Nanobody mutations against Kingella denitrificans LprI

The site posed a problem of mixed chemistry: a binder had to cover helices rich in methionine and aromatic side chains while accommodating the acidic and basic residues among them. The target was the lysozyme inhibitor LprI N-terminal domain-containing protein of Kingella denitrificans. Every structure and outcome here was computed, and none came from a binding experiment.

Target sequence: MKKYFISMMLLPALAMADGGELARCEQTFRDNMDIMAFPMYCTQNPTTPAQDAALQRHLEALNRCEAFAKRLPQTQYNQMMARLDAYVKPAALKVRALSDRPQEFQQYCTEQLGKAARLLQKY

Starting nanobody: QVQLVESGGGLVQAGGSLRLSCAASGRTELIVRMGWFRQAPGKEREFVAVVNLYSGGTDYAHSVKGRFTISRDNAKNTVYLQMNSLKPEDTAVYYCAVISINPLRAFIWYWGQGTQVTVSS

Structure prediction before any mutation:
């Protein structure tokens, strides 16, 4: 009785994704939106130096998190993608609303590129 | 998801002009760049032109500089390729392509179905 009860409780928990790794990888994907994706509104062609050690460490973290995301059950993957979209969509709509306001767009770009540089320093 | 519809292809004599259009629909707030690639029979798909929808910056393949002009109408989510001084070697299927923001990979490509351009001698 006790052995089966403990085993049954542990098996369902072990079958679910690691919640701590999910939270860390979701944050890594959010960071990547600010480091790599949103700056694309502001630059003609983003330049990524191959020798930038912080960028390489960030890219390595992304690769690990992409591998983790592939192992997620479909429901958890879909929920994570919905939360990431809830982060991205308001930011994208804000930039679109600035497209005919050059001074505000330039201010956004100055701030966004600065944010990307600061976030990258964490790696 | 983003859907792309190309139009404006056809048959034209060497030295003539054509104007291609590409209209985007779906998650268009995520699109940053729109452009054109082409593929002639038996060749690899090659870059032609691109525009950044926000900065307005453009880039062109060397083979088309001075002859082709890319432009945008952001209100219609549409880009145009004005092709002048056409040559037989411009004969290809022209594909609209977009770069869109993606939460996992920063960006992803979407492709249209293509429109045929044929330049006769």
């Amino acid at each position: 009785m006790k052995k089966y009860f403990i085993s049954m409780m542990l098996l369902p928990a072990l079958a679910m994704a690691d919640g701590g790794e999910l939270a860390r990888c979701e944050q890594t994907f959010r960071d990547n939106m600010d480091i790599m994706a949103f700056p694309m509104y502001c630059t003609q062609n983003p330049t990524t130096p191959a020798q930038d050690a912080a960028l390489q460490r960030h890219l390595e973290a992304l690769n690990r998190c992409e591998a983790f995301a592939k192992r997620l059950p479909q429901t958890q993957y879909n929920q994570m993608m919905a939360r990431l979209d809830a982060y991205v969509k308001p930011a994208a709509l804000k930039v679109r609303a600035l497209s005919d306001r050059p001074q505000e767009f330039q201010q956004y770009c100055t701030e966004q590129l600065g944010k990307a540089a600061r976030l990258l320093q964490k790696y | 998801q983003v859907q792309l519809v190309e139009s404006g292809g056809g048959l034209v004599q060497a030295g003539g002009s054509l104007r291609l259009s590409c209209a985007a629909s779906g998650r268009t707030e995520l699109i940053v760049r729109m452009g054109w690639f082409r593929q002639a029979p038996g060749k690899e798909r090659e870059f032609v032109a691109v525009v950044n929808l926000y900065s307005g910056g453009t880039d062109y393949a060397h083979s088309v500089k001075g002859r082709f002009t890319i432009s945008r109408d952001n209100a219609k989510n549409t880009v145009y390729l004005q092709m002048n001084s056409l040559k037989p070697e411009d004969t290809a299927v022209y594909y609209c392509a977009v770069i869109s923001i993606n939460p996992l990979r920063a960006f992803i490509w979407y492709w249209g179905q293509g429109t045929q351009v044929t330049v006769s001698s």

Numbering runs sequentially along each chain rather than by an antibody scheme, and residues belong to the nanobody unless marked as the target's. In the starting model, the first baseline, CDR1 supplied a salt bridge from R27 to target D85. Y54 in CDR2 lay against target Y41, V95, R96, S99 and F105, and CDR3 covered a largely nonpolar surface including target F29, A37, M40 and M81.

1. The L30P, I101T mutant scored far below the baseline. I101 in CDR3 had rested on target A37, F38 and Y41, while L30 in CDR1 had only grazed the surface. The mutant could not be placed reliably. Threonine may have been too small and polar for that patch, or proline may have distorted CDR1.

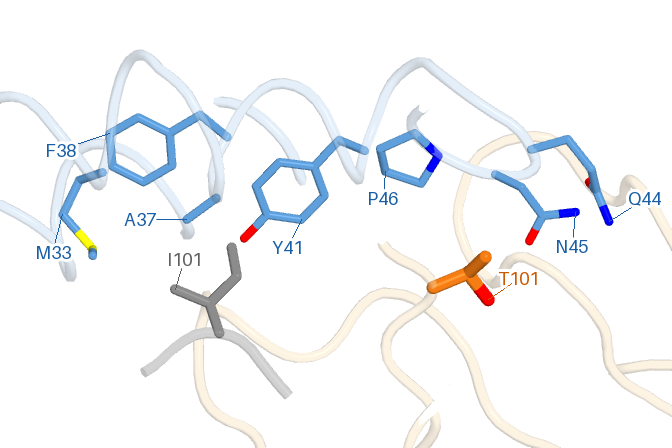
I101T is overlaid on the baseline pose near target A37, F38 and Y41, with the old side chain gray, the new one orange and target residues blue. Dashes in these pictures mark polar contacts in a single prediction; the text follows the consensus of the predictions, so the two can differ.

2. With V32F, T58V and I101M, predicted affinity fell sharply. V32 had sat against target M40 and Y41, with I101 sharing the latter, and T58 had skimmed target Q44. No trustworthy pose emerged. Crowding by phenylalanine and loss of isoleucine's branched shape were both plausible causes.

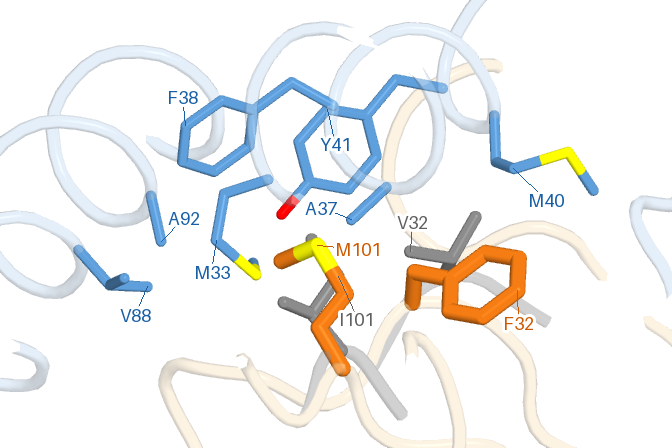
I101M and V32F are shown with target A37, F38, M40 and Y41.

3. L30Y with N102V improved the modelled interface. Where leucine had brushed target Y41, V88 and A92, tyrosine settled against target V88, K89 and A92 and hydrogen-bonded to target D85. Position 102 stayed at the fringe of target M33, and L104 gained a backbone hydrogen bond to target N32. The tyrosine seemed the likelier contributor, with a ring to cover the helix and a hydroxyl to meet the carboxylate, but it was not tested alone. Both mutations entered the baseline.

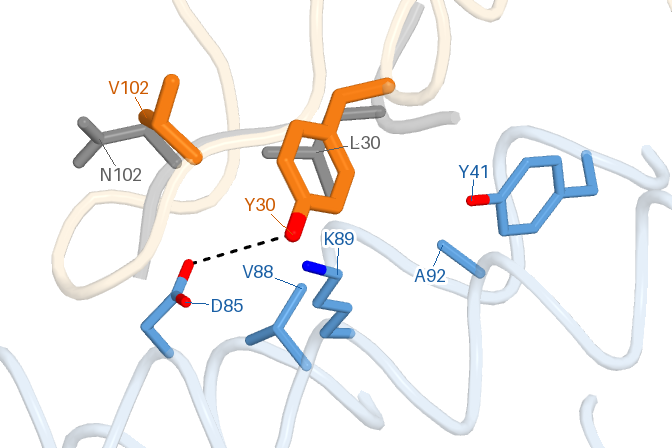
L30Y and N102V are shown with target D85, V88, K89 and A92.

4. Y54E, R105Y and F107W together were computed to be unfavorable. Glutamate kept most of Y54's neighbors but put a charge beside nonpolar target V95 and F105. Y105 replaced the salt bridge to target E66 with a hydrogen bond, and W107 stayed on target M40. Either charge change could have been costly, as could the loss of R33's hydrogen bonds to the backbone of target T43 and Q44.

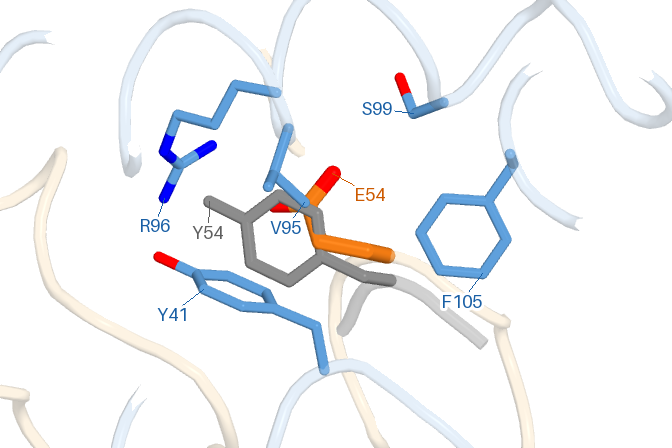
Y54E is shown among target Y41, V95, R96, S99 and F105.

5. Predicted affinity fell with L104P and R105W. Proline retained leucine's contacts with target F29, N32 and M81 but left target E66. Tryptophan lay against target F29 and E66 without arginine's salt bridge, suggesting that extra packing did not repay the lost charge pair.

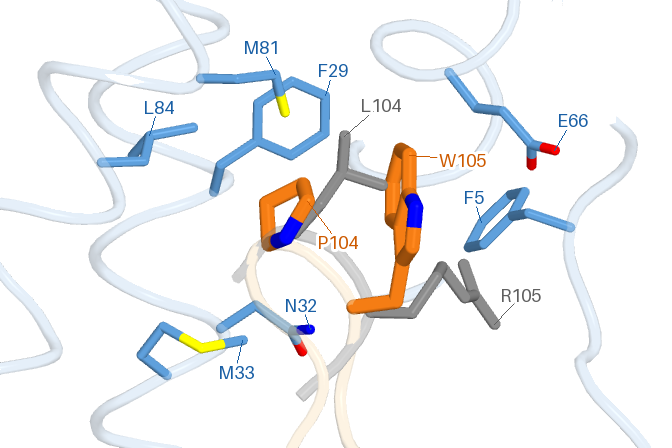
L104P and R105W are shown with target F29, N32, E66 and M81.

6. Under L104F and F107T, the modelled interface deteriorated severely. Phenylalanine left target E66 and reached target A69, Y77 and M80, while threonine still met target M40. However, neighboring P103 came away from target L84 and D85, so the larger ring may have displaced the loop.

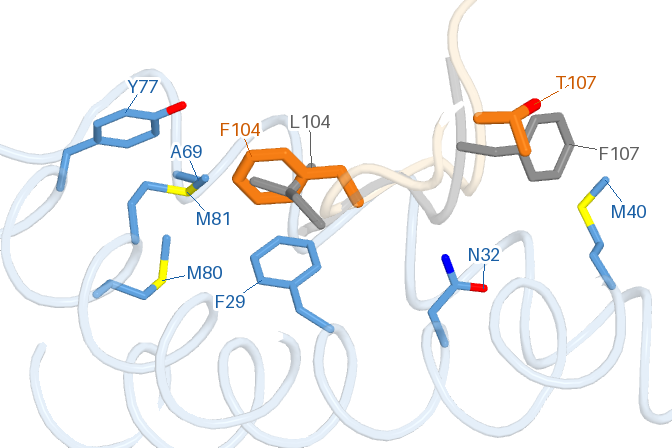
L104F and F107T are shown with target F29, M40, Y77, M80 and M81.

7. N52L, Y54I and P103G gave a mutant that scored below the baseline. Leucine could not reproduce N52's hydrogen bond to the backbone of target M40, and glycine largely surrendered proline's packing against target L84 and D85. Isoleucine kept all of Y54's partners, making the other two mutations the likelier causes.

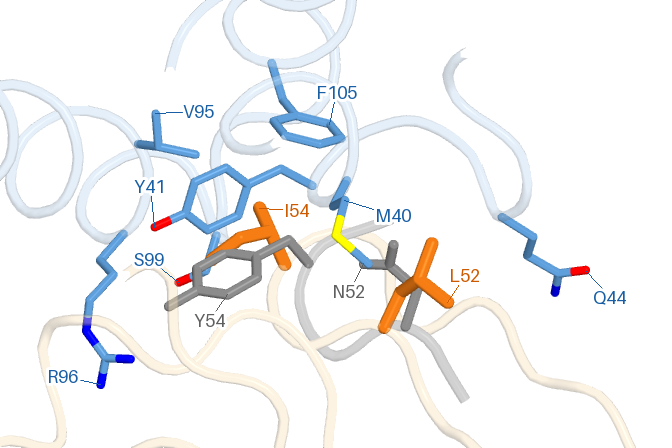
Y54I and N52L are shown with target M40, Y41, V95 and F105.

8. The combination of N52R, P103S and F107W was computed to be strongly unfavorable. Position 52 again lost its hydrogen bond to target M40, although W107 maintained contact with that methionine. Serine held target L84 but not D85. As with glycine, a small residue at 103 may have covered this helix poorly.

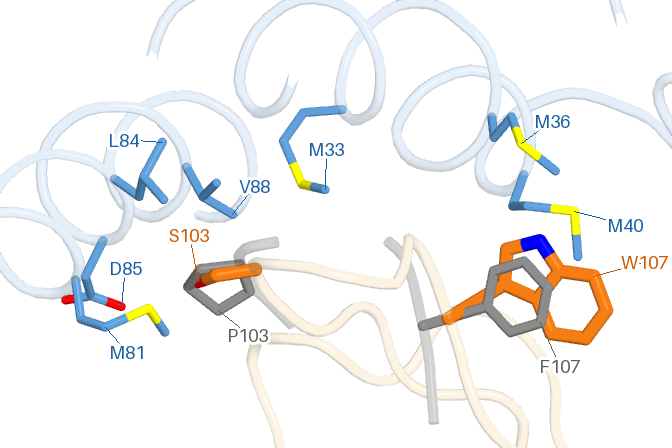
P103S and F107W are shown with target M40, L84 and D85.

9. L104H and A106I sent predicted affinity steeply down. Histidine stayed against target F29 and M81 but lost target E66 and the backbone hydrogen bond to target N32. Alanine had fitted against target M36 and A37, whereas isoleucine reached only the methionine. Polarity at 104 or bulk at 106 may have unseated CDR3.

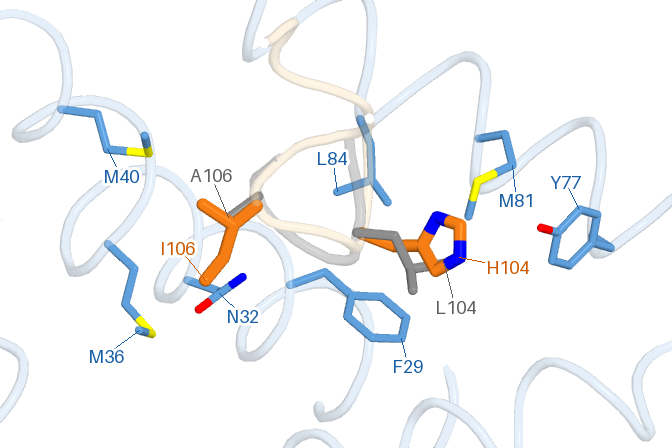
L104H and A106I are shown with target F29, N32, M36 and M81.

10. The R27K, Y30H, A106Y mutant scored far below the baseline. R27 and Y30 had both engaged target D85, and A106 had adjoined target M36 and A37. With no dependable pose, the cause remained open: the shorter CDR1 side chains might have missed the carboxylate, or tyrosine might not have fitted at 106.

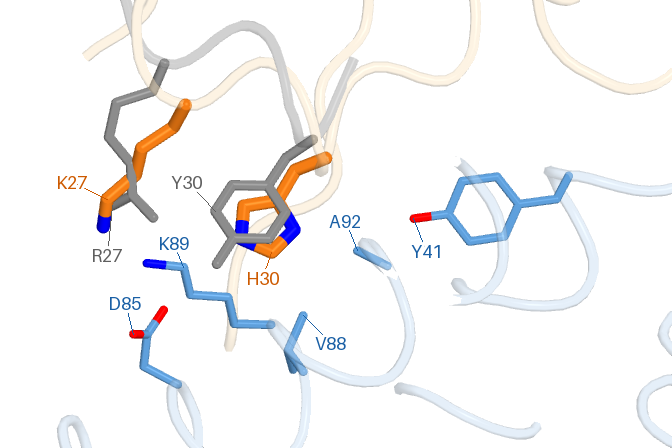
Y30H and R27K are shown with target D85, V88, K89 and A92.

11. With G57V and I99P, the modelled interface deteriorated greatly. Valine turned a glancing contact with target Q44 into packing and a backbone hydrogen bond. Proline lost I99's hold on target M40, and R33 lost its hydrogen bond to target T43. Constraining the backbone at the base of CDR3 probably outweighed any gain in CDR2.

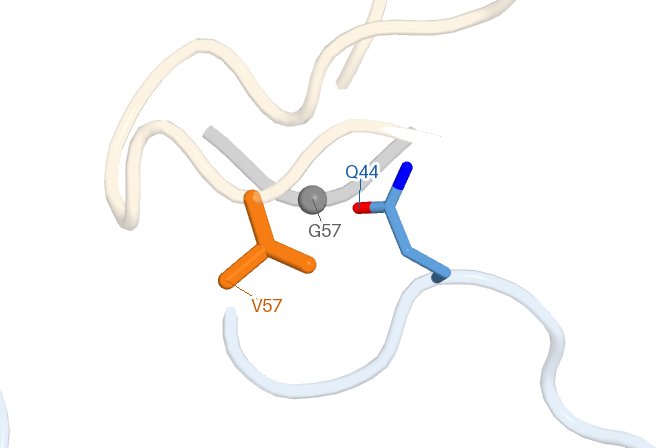
G57V is shown beside target Q44.

12. P103L paired with F107Y was computed to be unfavorable. Leucine added target M81 and V88 to proline's partners, and tyrosine remained on target M40. Elsewhere, Y54 lost target S99 and L104 lost target E66. These contacts did not clearly explain the decline.

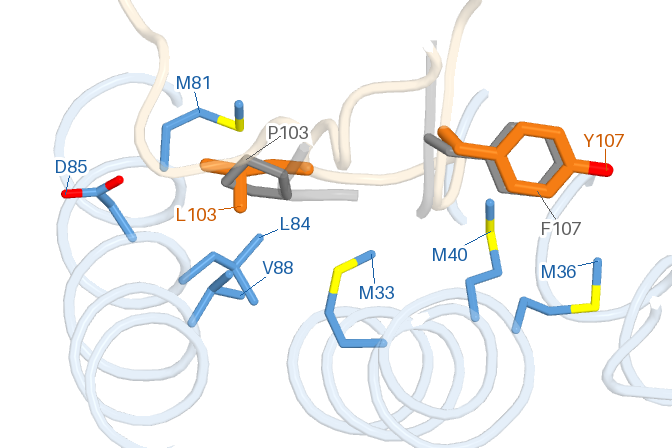
P103L and F107Y are shown with target M40, M81, L84 and V88.

13. Predicted affinity fell heavily with R33S, I99L and I101R. Serine gave up R33's hydrogen bonds to the backbone of target T43 and Q44, and L99 scarcely reached target M40. R101 formed a salt bridge with target D85 but abandoned target A37 and Y41. The new charge pair apparently could not offset these losses.

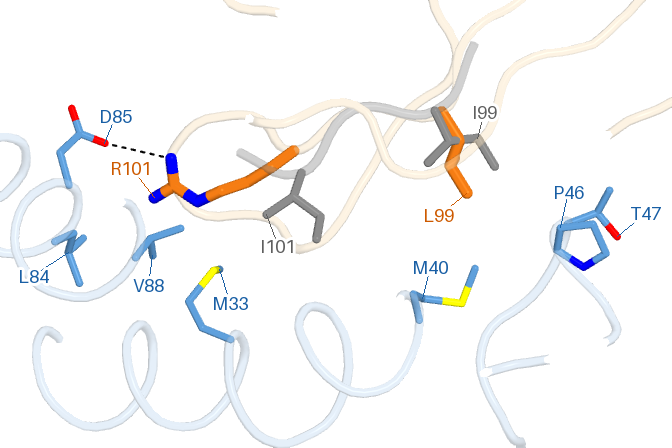
I101R and I99L are shown with target M33, M40, D85 and V88.

14. The S55P, V102D, P103L mutant scored above the baseline. L103 again spanned target M81, L84, D85 and V88, a mostly nonpolar patch suited to leucine. P55 met target F105 more lightly than serine had, and D102 remained marginal to target M33. Y30 gained a hydrogen bond to the backbone of target K89, and framework N74 and N77 bonded to target R96, while R33 and N52 lost their bonds to target Q44 and M40, respectively. Since P103L also appeared in mutant 12, the accompanying mutations evidently mattered. All three mutations were carried forward.

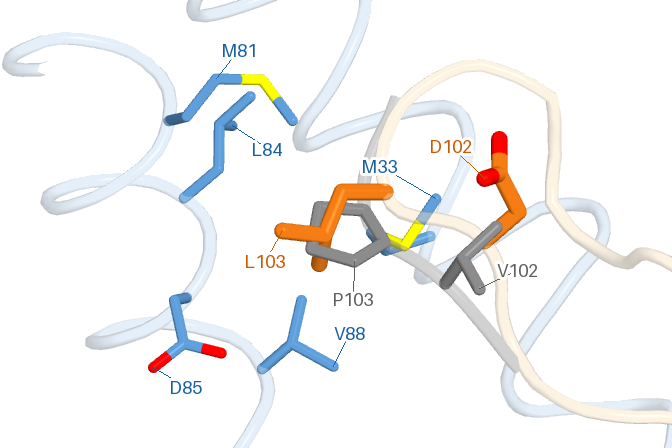
P103L and V102D are shown with target M33, M81, L84, D85 and V88.

15. With F107S and W109D, predicted affinity rose. Neither aromatic residue had a consistent target contact in this baseline. Serine met target M40, aspartate stayed unengaged, and in CDR2, L53 gained target F105 while Y54 gained target C42 and T43. Removing bulk may have let the nanobody settle differently, though the two effects were not separated. Both mutations were kept.

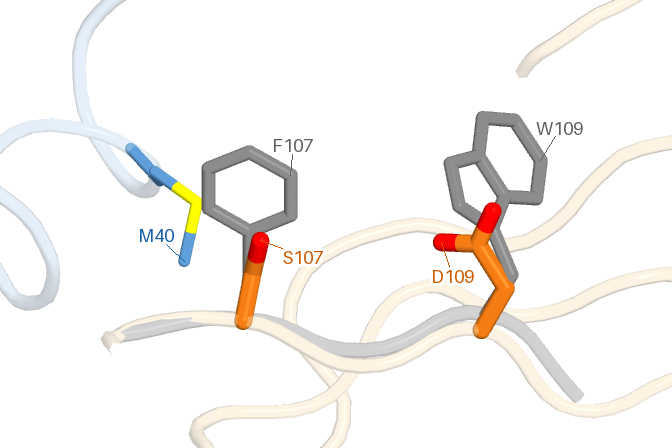
F107S and W109D are shown with target M40.

Mutant 15 was the best design overall and scored far above the start, with a confidently predicted interface. It carried L30Y, S55P, N102D, P103L, F107S and W109D.

Final nanobody: QVQLVESGGGLVQAGGSLRLSCAASGRTEYIVRMGWFRQAPGKEREFVAVVNLYPGGTDYAHSVKGRFTISRDNAKNTVYLQMNSLKPEDTAVYYCAVISIDLLRASIDYWGQGTQVTVSS

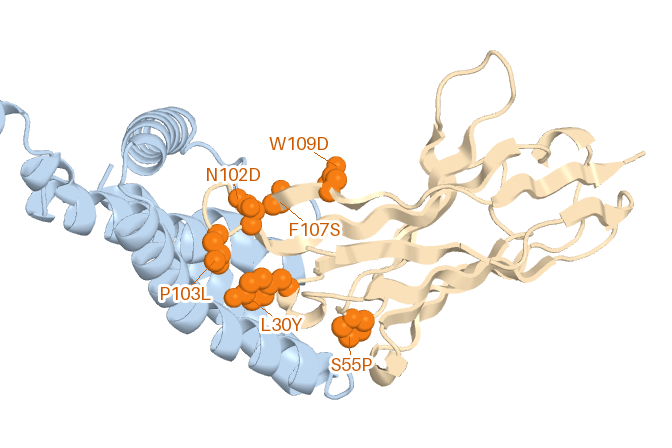
The final complex is shown with the target pale blue, the nanobody pale orange and side chains differing from the start as orange spheres.

The predictions favored a hydrophobic center with matched polar contacts around it. The center used aliphatic side chains: V32 on target M40 and Y41, I101 on target A37, F38 and Y41, L103 on target M81, L84 and V88, L104 on target F29 and M81, and a small A106 on target M36 and A37. Around it, R27 and Y30 engaged target D85, E29 paired with target K89, R105 paired with target E66, and R33 hydrogen-bonded to the target backbone. CDR2 covered target F105, and small polar residues were favored jointly at 107 and 109.

The models disfavored combinations that replaced I99, I101 or L104, enlarged A106, removed the charge at 105, put glycine or serine at 103, or placed a larger aromatic at 107. Because every mutant combined mutations, these preferences remained inferences. Added contacts at one position often accompanied a poorer prediction when established contacts were lost elsewhere.